# Covering a strand and two helices of UPF0235 protein H0T89_05720 with a nanobody

## The surface being covered

The nanobody sits on a patch of H0T89_05720, a bacterial protein of the UPF0235 family, where a strand and the loop leading into it lie beside two helices. Much of the patch is greasy, with charged and polar residues around it. All structures and outcomes described here come from computation, not from measurements, and whether any of these designs binds in reality is unknown.

Target sequence: MSASGRTCFKRGGDGAITVDILVQPRASRAQIGPLHDGRVKIAVTSPPVDGEANAAVIELVADALGVSKSAVQVVAGLSSRRKTLKISGITVTQLEELVT

Starting nanobody: QVQLVESGGGLVQAGGSLRLSCAASGISFSNYAMAWYRQDPGKQRALVARIFRKGVVLYDDSVKGRFTISRDNAKNTVHLQMNSLKPEDTAVYYCNAYKIPSNLNYWGQGTQVTVSS

Co-folded model of the target and the binder:
């Protein structure tokens, strides 16, 4: 198990973390994980409409982690299934343990 | 004191089913992510399935479509329905409760699942 140095989980200078994700819209059930090819898979039940997908991802992640929606932002890949989230209030180790 | 008690393990023929149960006490159950891990001899425990506070799930790819994790917050239990079992599913299965950001992490004692060919 090699948690440190993984490229999809990064600690930012402000104490928040970033995580690279792959979004699967129109899923039958919401899912977080597992890690595949350096990205955390996130399945949402919503259609693949960019704004709705981003909102669904934010809400799903915030609810699962027990942080506020404002603690979760999409900071890259706004129109792509390959996105990057910025998350406050948790550590890289905690997120890694939950999804791997 | 916190306790997680697993049940439902045993010996089953390949292609069969088992339902694992884990009863939790001493925690505010609905605030925990609950999971099943497995341990093979000589290896570290590996995540099989997790169910988060609001019902979001995570499955290891090797069990997708065959295993279903569920939780009952009223009874403080988590279950793993294991269908279409294969000999490679043979392992000790552990219940886990994990709460972040407070980093509270608890484990059960494990239950043996043995799948014969």
């Amino acid at each position: 198990m090699s948690a440190s140095g993984r490229t999809c989980f990064k600690r930012g200078g402000d104490g928040a973390i970033t995580v690279d994700i792959l979004v699967q819209p129109r899923a039958s059930r919401a899912q977080i994980g597992p890690l595949h090819d350096g990205r955390v898979k996130i399945a949402v039940t919503s259609p693949p409409v960019d704004g709705e997908a981003n909102a669904a991802v934010i809400e799903l992640v915030a609810d699962a982690l027990g942080v506020s929606k404002s603690a979760v932002q999409v900071v890259a890949g706004l129109s792509s299934r390959r996105k990057t989230l910025k998350i406050s209030g948790i550590t890289v180790t905690q997120l890694e343990e939950l999804v791997t | 004191q916190v306790q997680l008690v697993e049940s439902g393990g045993g010996l089953v023929q390949a292609g069969g089913s088992l339902r694992l149960s884990c009863a939790a006490s001493g925690i505010s159950f609905s605030n925990y992510a609950m999971a099943w891990y497995r341990q093979d001899p000589g290896k570290q425990r590996a995540l099989v399935a997790r169910i988060f506070r609001k019902g979001v799930v995570l499955y290891d790819d090797s069990v997708k479509g065959r295993f279903t994790i569920s939780r009952d917050n009223a009874k403080n239990t988590v279950h793993l329905q294991m269908n279409s079992l294969k000999p490679e599913d043979t392992a000790v299965y552990y219940c886990n409760a994990y709460k972040i950001p407070s980093n509270l992490n608890y484990w059960g004692q494990g239950t043996q699942v043995t799948v014969s060919s």

Numbering is sequential along each chain. In the starting model, the nanobody's second CDR loop does most of the work. Its Val57 pairs backbone to backbone with target residues Ala30 and Ile32, its Leu58 lies over Ile32, Gly33, Pro34 and Val99, and its Phe52 sits among Ile32, Ala64 and Leu98. Arg50 reaches the end of the last helix. The third CDR loop adds Tyr98, Ile100 and Pro101, which meet that same helix around Gln94, Glu97 and Leu98.

Each variant below was built on the best design so far, and its mutations were carried forward only if the calculation favored it over that design.

## The second CDR loop along the target's strand

The first variant put isoleucine in place of Leu58. It was strongly disfavored by the calculation. Leu58 had rested on the target's Ile32, Gly33, Pro34 and Val99, but the variant could not be placed reliably, so its own contacts cannot be read. Isoleucine is just as greasy as leucine and differs only in where it branches, so the site may be sensitive to side-chain shape.

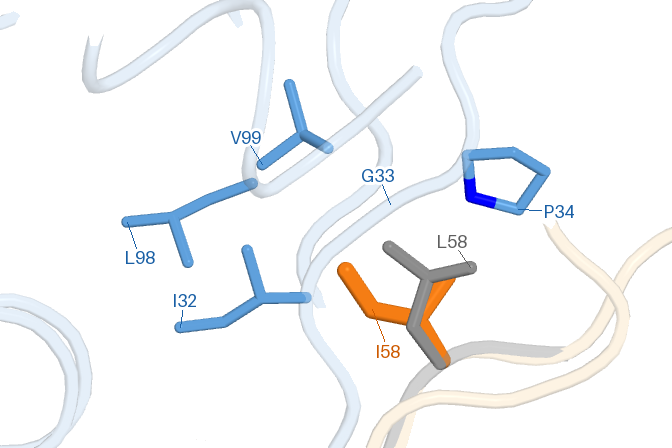
Isoleucine in place of Leu58, laid onto the earlier design's pose, with the old side chain gray, the new one orange and target residues Ile32, Gly33, Pro34, Leu98 and Val99 blue. Only one of the repeated predictions is pictured each time, with dashes for its possible hydrogen bonds; a bond that most other predictions lack is treated as absent in the text.

The next variant combined aspartate in place of Gly55 with proline in place of Leu58. The pair is predicted to be deleterious. Gly55 had made no steady contact with the target, whereas Leu58 held its greasy site on the strand. Proline is smaller and more rigid than leucine and probably fills that site less well, but the model gave no dependable pose, and the two mutations cannot be separated here.

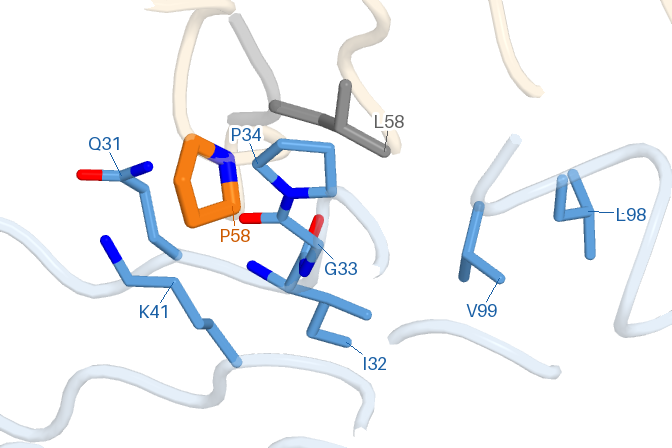
Proline in place of Leu58, laid onto the earlier design's pose, near target residues Gln31, Ile32, Gly33, Pro34, Lys41, Leu98 and Val99.

Aspartate in place of Gly55 was then paired with alanine in place of Val56. This variant is predicted to be beneficial, and both mutations were carried forward. The backbone of Asp55 now hydrogen-bonds to the target's Arg29, and the aspartate's negative charge probably suits that positive neighbor. Ala56 kept contact with Ala30 and Ile32 but gave up Gln31 and Leu60, which Val56 had touched. The binder's Arg53 also came to rest on Gly66. The gain belongs to the pair, since neither mutation was tested alone.

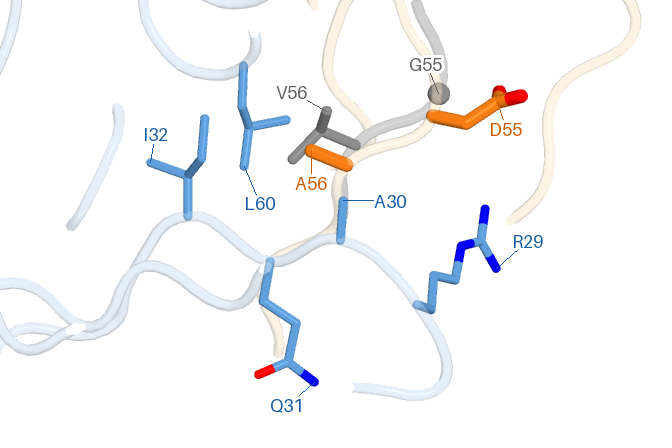
Aspartate in place of Gly55 and alanine in place of Val56, near target residues Arg29, Ala30, Gln31, Ile32 and Leu60.

At the same position, phenylalanine in place of Ala56 came next. The calculation strongly disfavored it. Ala56 had been a small side chain against Ala30 and Ile32; the phenylalanine variant had no trustworthy pose. The likeliest reason is size, as a large ring may not fit where a small side chain had been.

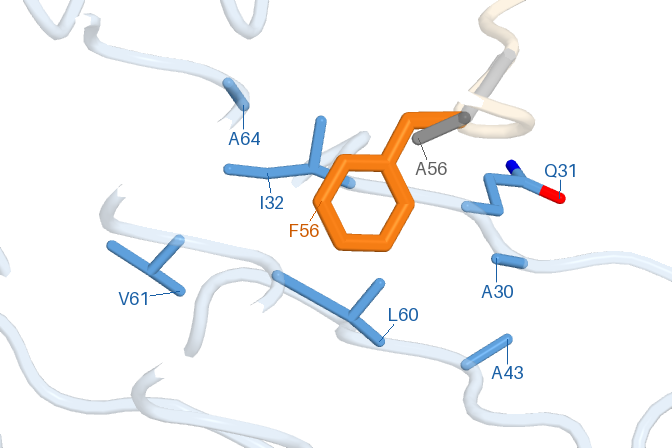
Phenylalanine in place of Ala56, with target residues Ala30, Gln31, Ile32, Ala43, Leu60, Val61 and Ala64.

Attention then moved to the loop's own aromatic residue, with arginine in place of Phe52. This is predicted to weaken binding by a large margin. Phe52 sat among the target's Ile32, Ala64 and Leu98, all nonpolar. Arginine would bring a positive charge into that greasy setting, which probably explains the result, although the model settled on no clear arrangement to confirm it.

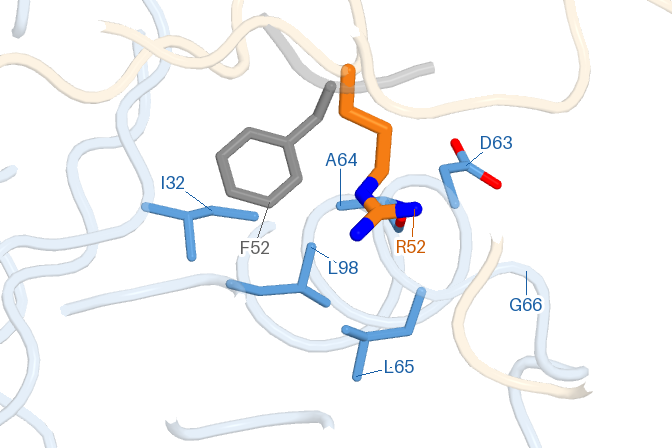
Arginine in place of Phe52, laid onto the earlier design's pose, near target residues Ile32, Asp63, Ala64, Leu65, Gly66 and Leu98.

Another double variant placed threonine at Val57 and aspartate at Leu58. It was computed to be highly unfavorable. Val57 had touched Arg29 while its backbone paired with Ala30 and Ile32, and Leu58 had covered the greasy stretch from Ile32 to Pro34 along with Val99. A charged aspartate is a poor match for that stretch and is the likelier problem, but the mutations came together and their contacts could not be modelled with confidence.

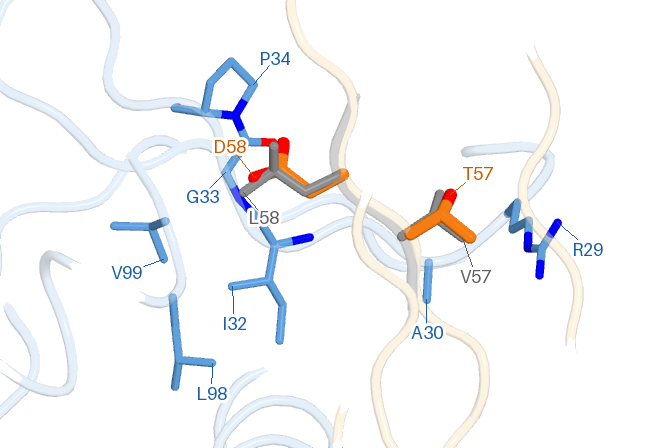
Threonine in place of Val57 and aspartate in place of Leu58, laid onto the earlier design's pose, near target residues Arg29, Ala30, Ile32, Gly33, Pro34, Leu98 and Val99.

Leucine in place of Phe52 was a gentler test of the aromatic site, since it stays nonpolar. Even so, the calculation disfavored it strongly. The contacts of Phe52 with Ile32, Ala64 and Leu98 had no reliable counterpart in the new model. Greasiness alone therefore seems not to be enough here; the larger, flat aromatic ring probably matters too.

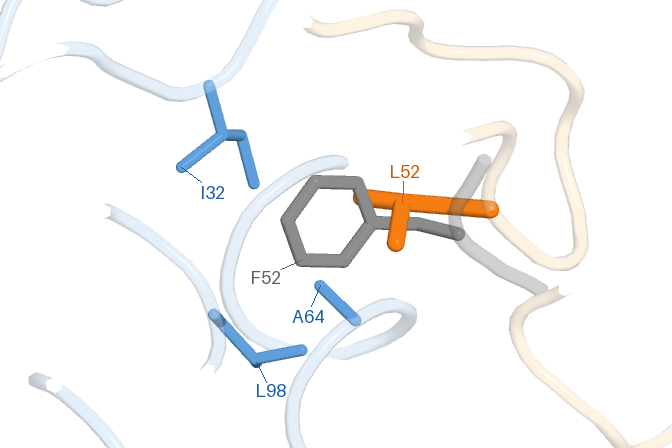
Leucine in place of Phe52, near target residues Ile32, Ala64 and Leu98.

Glycine in place of Val57 removed a side chain altogether. It is predicted to be neutral, so valine stayed. The backbone pairing with Ala30 and Ile32 survived, while the side-chain contact with Arg29 disappeared, as did Arg53's contact with Gly66. This suggests that position 57 contributes mainly through its backbone.

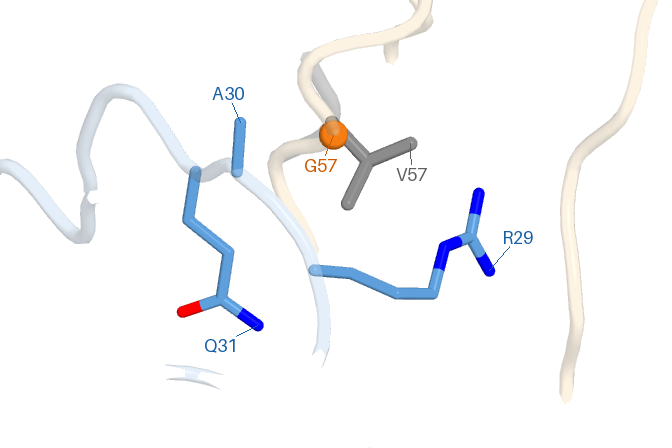
Glycine in place of Val57, near target residues Arg29, Ala30 and Gln31.

## The third CDR loop over the last helix

In the third loop, tyrosine was put in place of Ile100. This mutation is predicted to be deleterious. Ile100 had nestled against Leu65, Gln94 and Leu98. Tyrosine kept Leu65 and Leu98, added Ala64, and its side chain hydrogen-bonded to the backbone of Ala64, but it left Gln94, and Arg53 again lost Gly66. The new hydrogen bond evidently did not compensate in the calculation, perhaps because the bulkier ring is a poorer fit.

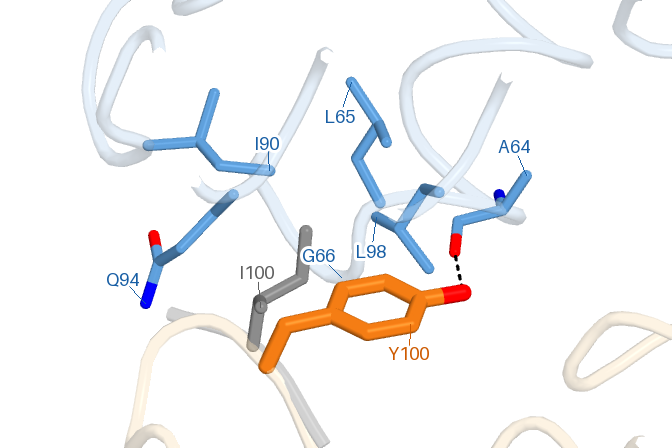
Tyrosine in place of Ile100, near target residues Ala64, Leu65, Gly66, Ile90, Gln94 and Leu98.

## The second loop where strand and helix meet

Glutamate in place of Leu58 was strongly disfavored by the calculation. The leucine had been covering Ile32, Gly33, Pro34 and Val99, and no firm pose emerged for its replacement. A negative charge facing this largely nonpolar surface is the simplest explanation.

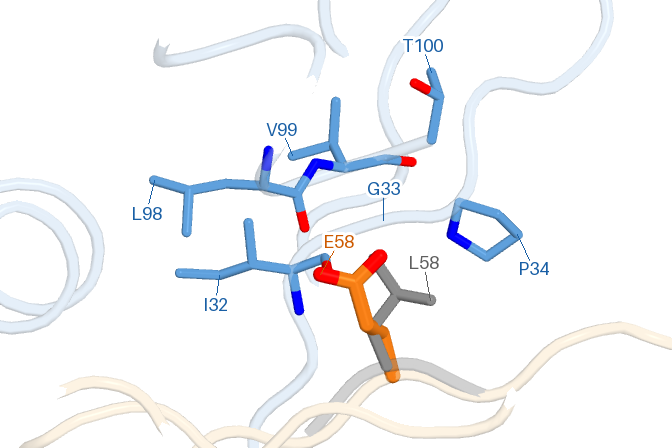
Glutamate in place of Leu58, laid onto the earlier design's pose, near target residues Ile32, Gly33, Pro34, Leu98, Val99 and Thr100.

A reversal of charge followed nearby, with glutamate in place of Arg50. It is predicted to weaken binding greatly. The side chain of Arg50 had hydrogen-bonded to the backbone of Glu97 and Leu98 while lying against Leu98. Glutamate would set a negative charge close to the target's own Glu97, a likely source of repulsion, though the model left the new contacts undefined.

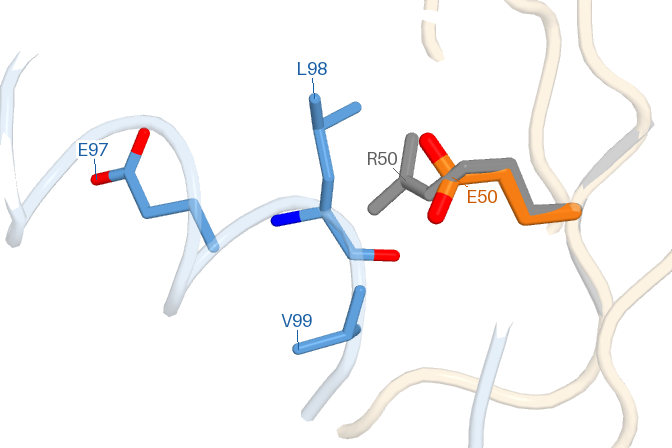
Glutamate in place of Arg50, laid onto the earlier design's pose, near target residues Glu97, Leu98 and Val99.

Threonine in place of Val57 then returned, this time with lysine in place of Leu58. The combination was computed to be very unfavorable. Here the contacts are visible: Thr57 kept the backbone pairing but lost Arg29, while Lys58 swapped Ile32, Gly33 and Pro34 for Thr100, touching it and hydrogen-bonding to its backbone, and kept Val99. Because glycine at position 57 also lost Arg29 at no predicted cost, the lysine's retreat from the greasy strand is the likelier cause.

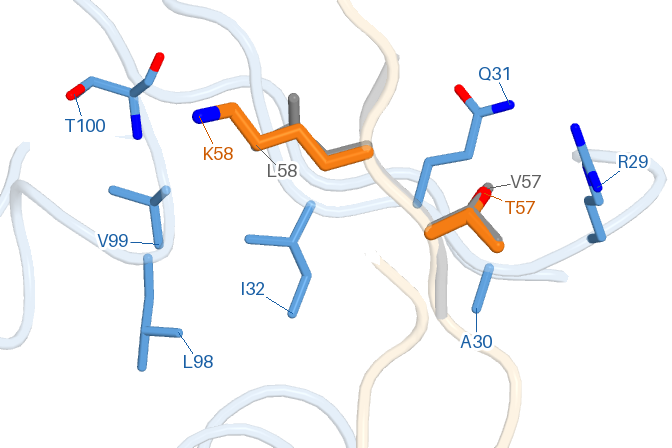
Threonine in place of Val57 and lysine in place of Leu58, near target residues Arg29, Ala30, Gln31, Ile32, Leu98, Val99 and Thr100.

## The third loop around Glu97 and Gln94

The next variant paired arginine in place of Tyr98 with valine in place of Ile100. It was favored by the calculation, and both mutations joined the best design so far. Tyr98 had been lying against Leu98; Arg98 kept that contact and added a salt bridge with Glu97, a natural match of opposite charges. Val100 held on to Leu65, Gln94 and Leu98 with a slightly smaller side chain, and Arg53 gained a hydrogen bond to the backbone of Asp63. The salt bridge is an attractive explanation, but the two mutations were not separated.

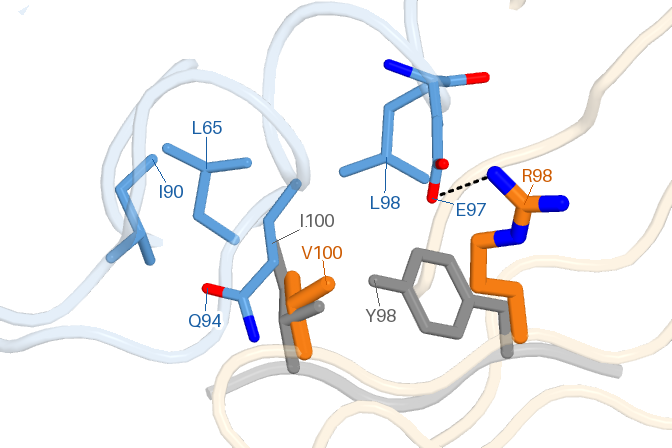
Arginine in place of Tyr98 and valine in place of Ile100, near target residues Leu65, Ile90, Gln94, Glu97 and Leu98.

Serine in place of Val100 is predicted to make no real difference, and valine was kept. The serine side chain gave up the contacts with Leu65, Gln94 and Leu98 for a hydrogen bond to the backbone of Leu65, and Arg53 moved off Gly66. The polar contact may roughly offset the lost greasy ones.

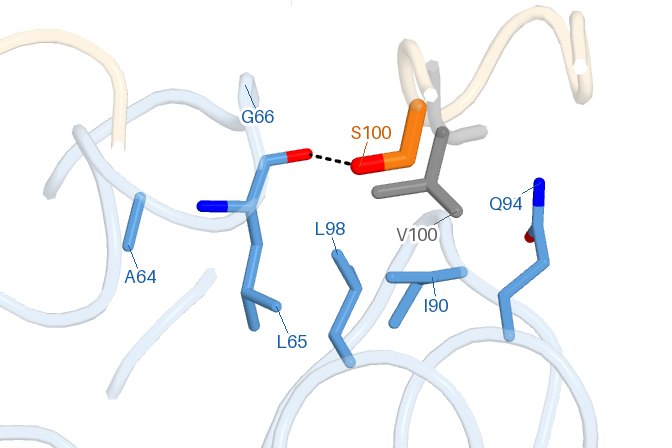
Serine in place of Val100, near target residues Ala64, Leu65, Gly66, Ile90, Gln94 and Leu98.

Both arginines facing the last helix were replaced at once, with tyrosine for Arg50 and glutamate for Arg98. The calculation disfavored this variant strongly. It removed Arg50's hydrogen bonds to the backbone of Glu97 and Leu98 and the salt bridge from Arg98 to Glu97. Putting a glutamate near Glu97 probably adds repulsion, but no dependable pose was obtained and the share of each mutation is unknown.

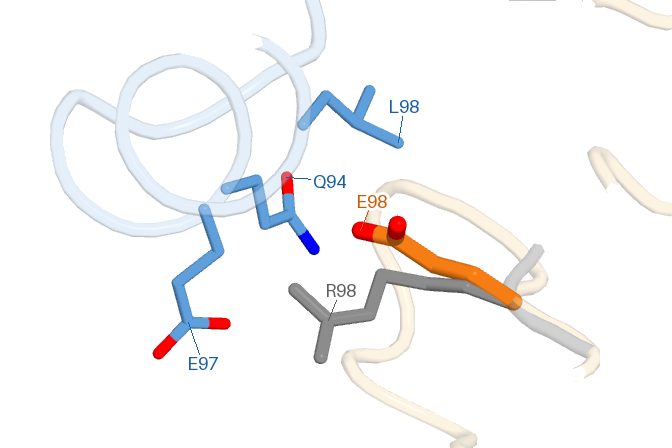
Glutamate in place of Arg98, laid onto the earlier design's pose, near target residues Gln94, Glu97 and Leu98.

Valine in place of Leu58 was combined with leucine in place of Pro101. Together they are predicted to be strongly deleterious. Val58 touched only Ile32, probably because it is shorter than leucine. Leu101 moved onto Gly66 and Val67, and the backbone hydrogen bond from Pro101 to Gln94 was gone. Val100's backbone and Asn103 picked up hydrogen bonds to Gln94, yet Arg53 lost Gly66, Ala56 lost Ile32 and Asp61 lost its hydrogen bond to His36. Which mutation did more harm cannot be told.

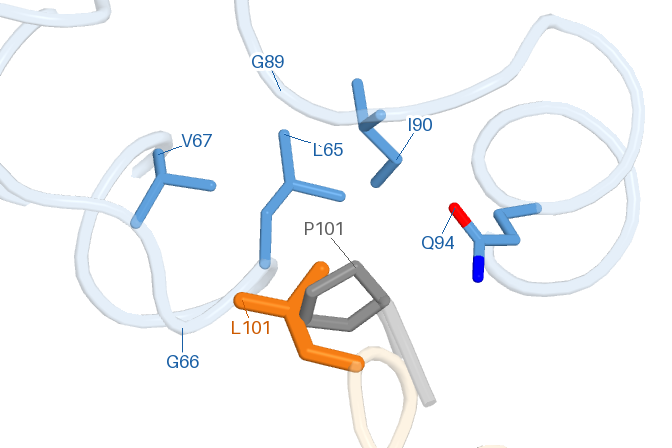
Leucine in place of Pro101, near target residues Leu65, Gly66, Val67, Gly89, Ile90 and Gln94.

## Position 56 between strand and helix

Valine in place of Ala56 brought back the residue of the starting design. It is predicted to strengthen binding and was carried forward. Where alanine had reached only Ala30 and Ile32, valine also met Gln31, Leu60 and Ala64. Arg53 gained Ala64 as well, while Val100 let go of Leu65. The larger greasy side chain probably fills the space between strand and helix better.

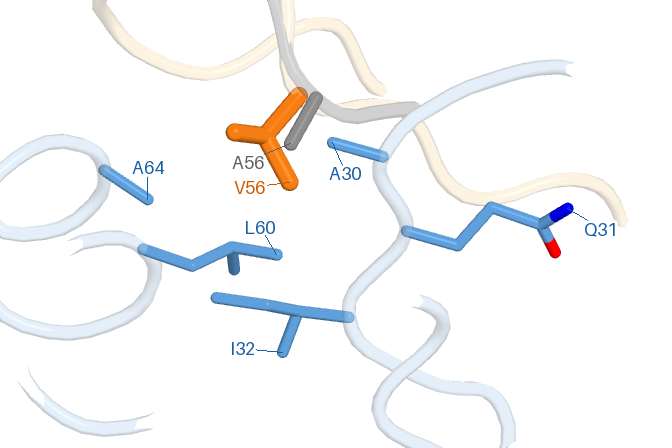
Valine in place of Ala56, near target residues Ala30, Gln31, Ile32, Leu60 and Ala64.

This last variant is the best design overall, and the calculation favors it strongly over the start. It differs from the start by three mutations: aspartate at 55, arginine at 98 and valine at 100.

Final nanobody: QVQLVESGGGLVQAGGSLRLSCAASGISFSNYAMAWYRQDPGKQRALVARIFRKDVVLYDDSVKGRFTISRDNAKNTVHLQMNSLKPEDTAVYYCNARKVPSNLNYWGQGTQVTVSS

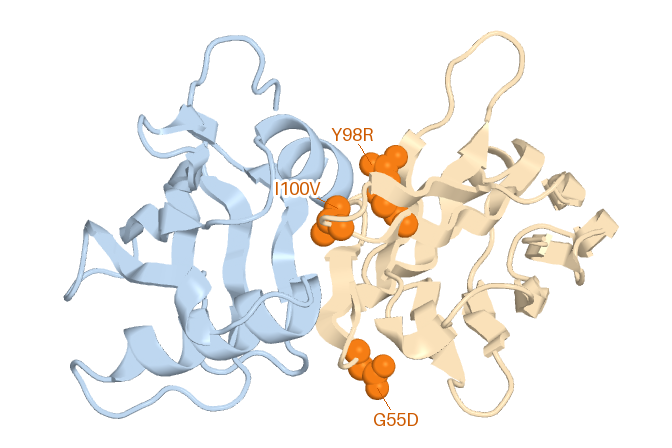
The whole final complex, with the target pale blue, the nanobody pale orange and the side chains that differ from the start shown as orange spheres.

## What this target wants from a binder

The predictions favor a greasy core in the second loop. Position 58 should stay leucine: isoleucine and glutamate failed there alone, and proline, aspartate, lysine and valine failed in pairs. Position 52 favors phenylalanine over both leucine and arginine. Position 56 favors a mid-sized valine over alanine, with phenylalanine apparently too large. Position 57 mainly needs its backbone pairing with the strand.

Around the greasy core, charge should complement the target. Arginine at 50 suits the end of the last helix, and glutamate there is to be avoided. Arginine at 98 probably helps through Glu97, though it arrived together with valine at 100. Aspartate at 55, near Arg29, probably helped as well, since its first partner, alanine at 56, was later improved upon by valine. Position 100 tolerates valine or serine, while tyrosine is disfavored. Proline at 101 is best left alone, although its only replacement was tested alongside another mutation.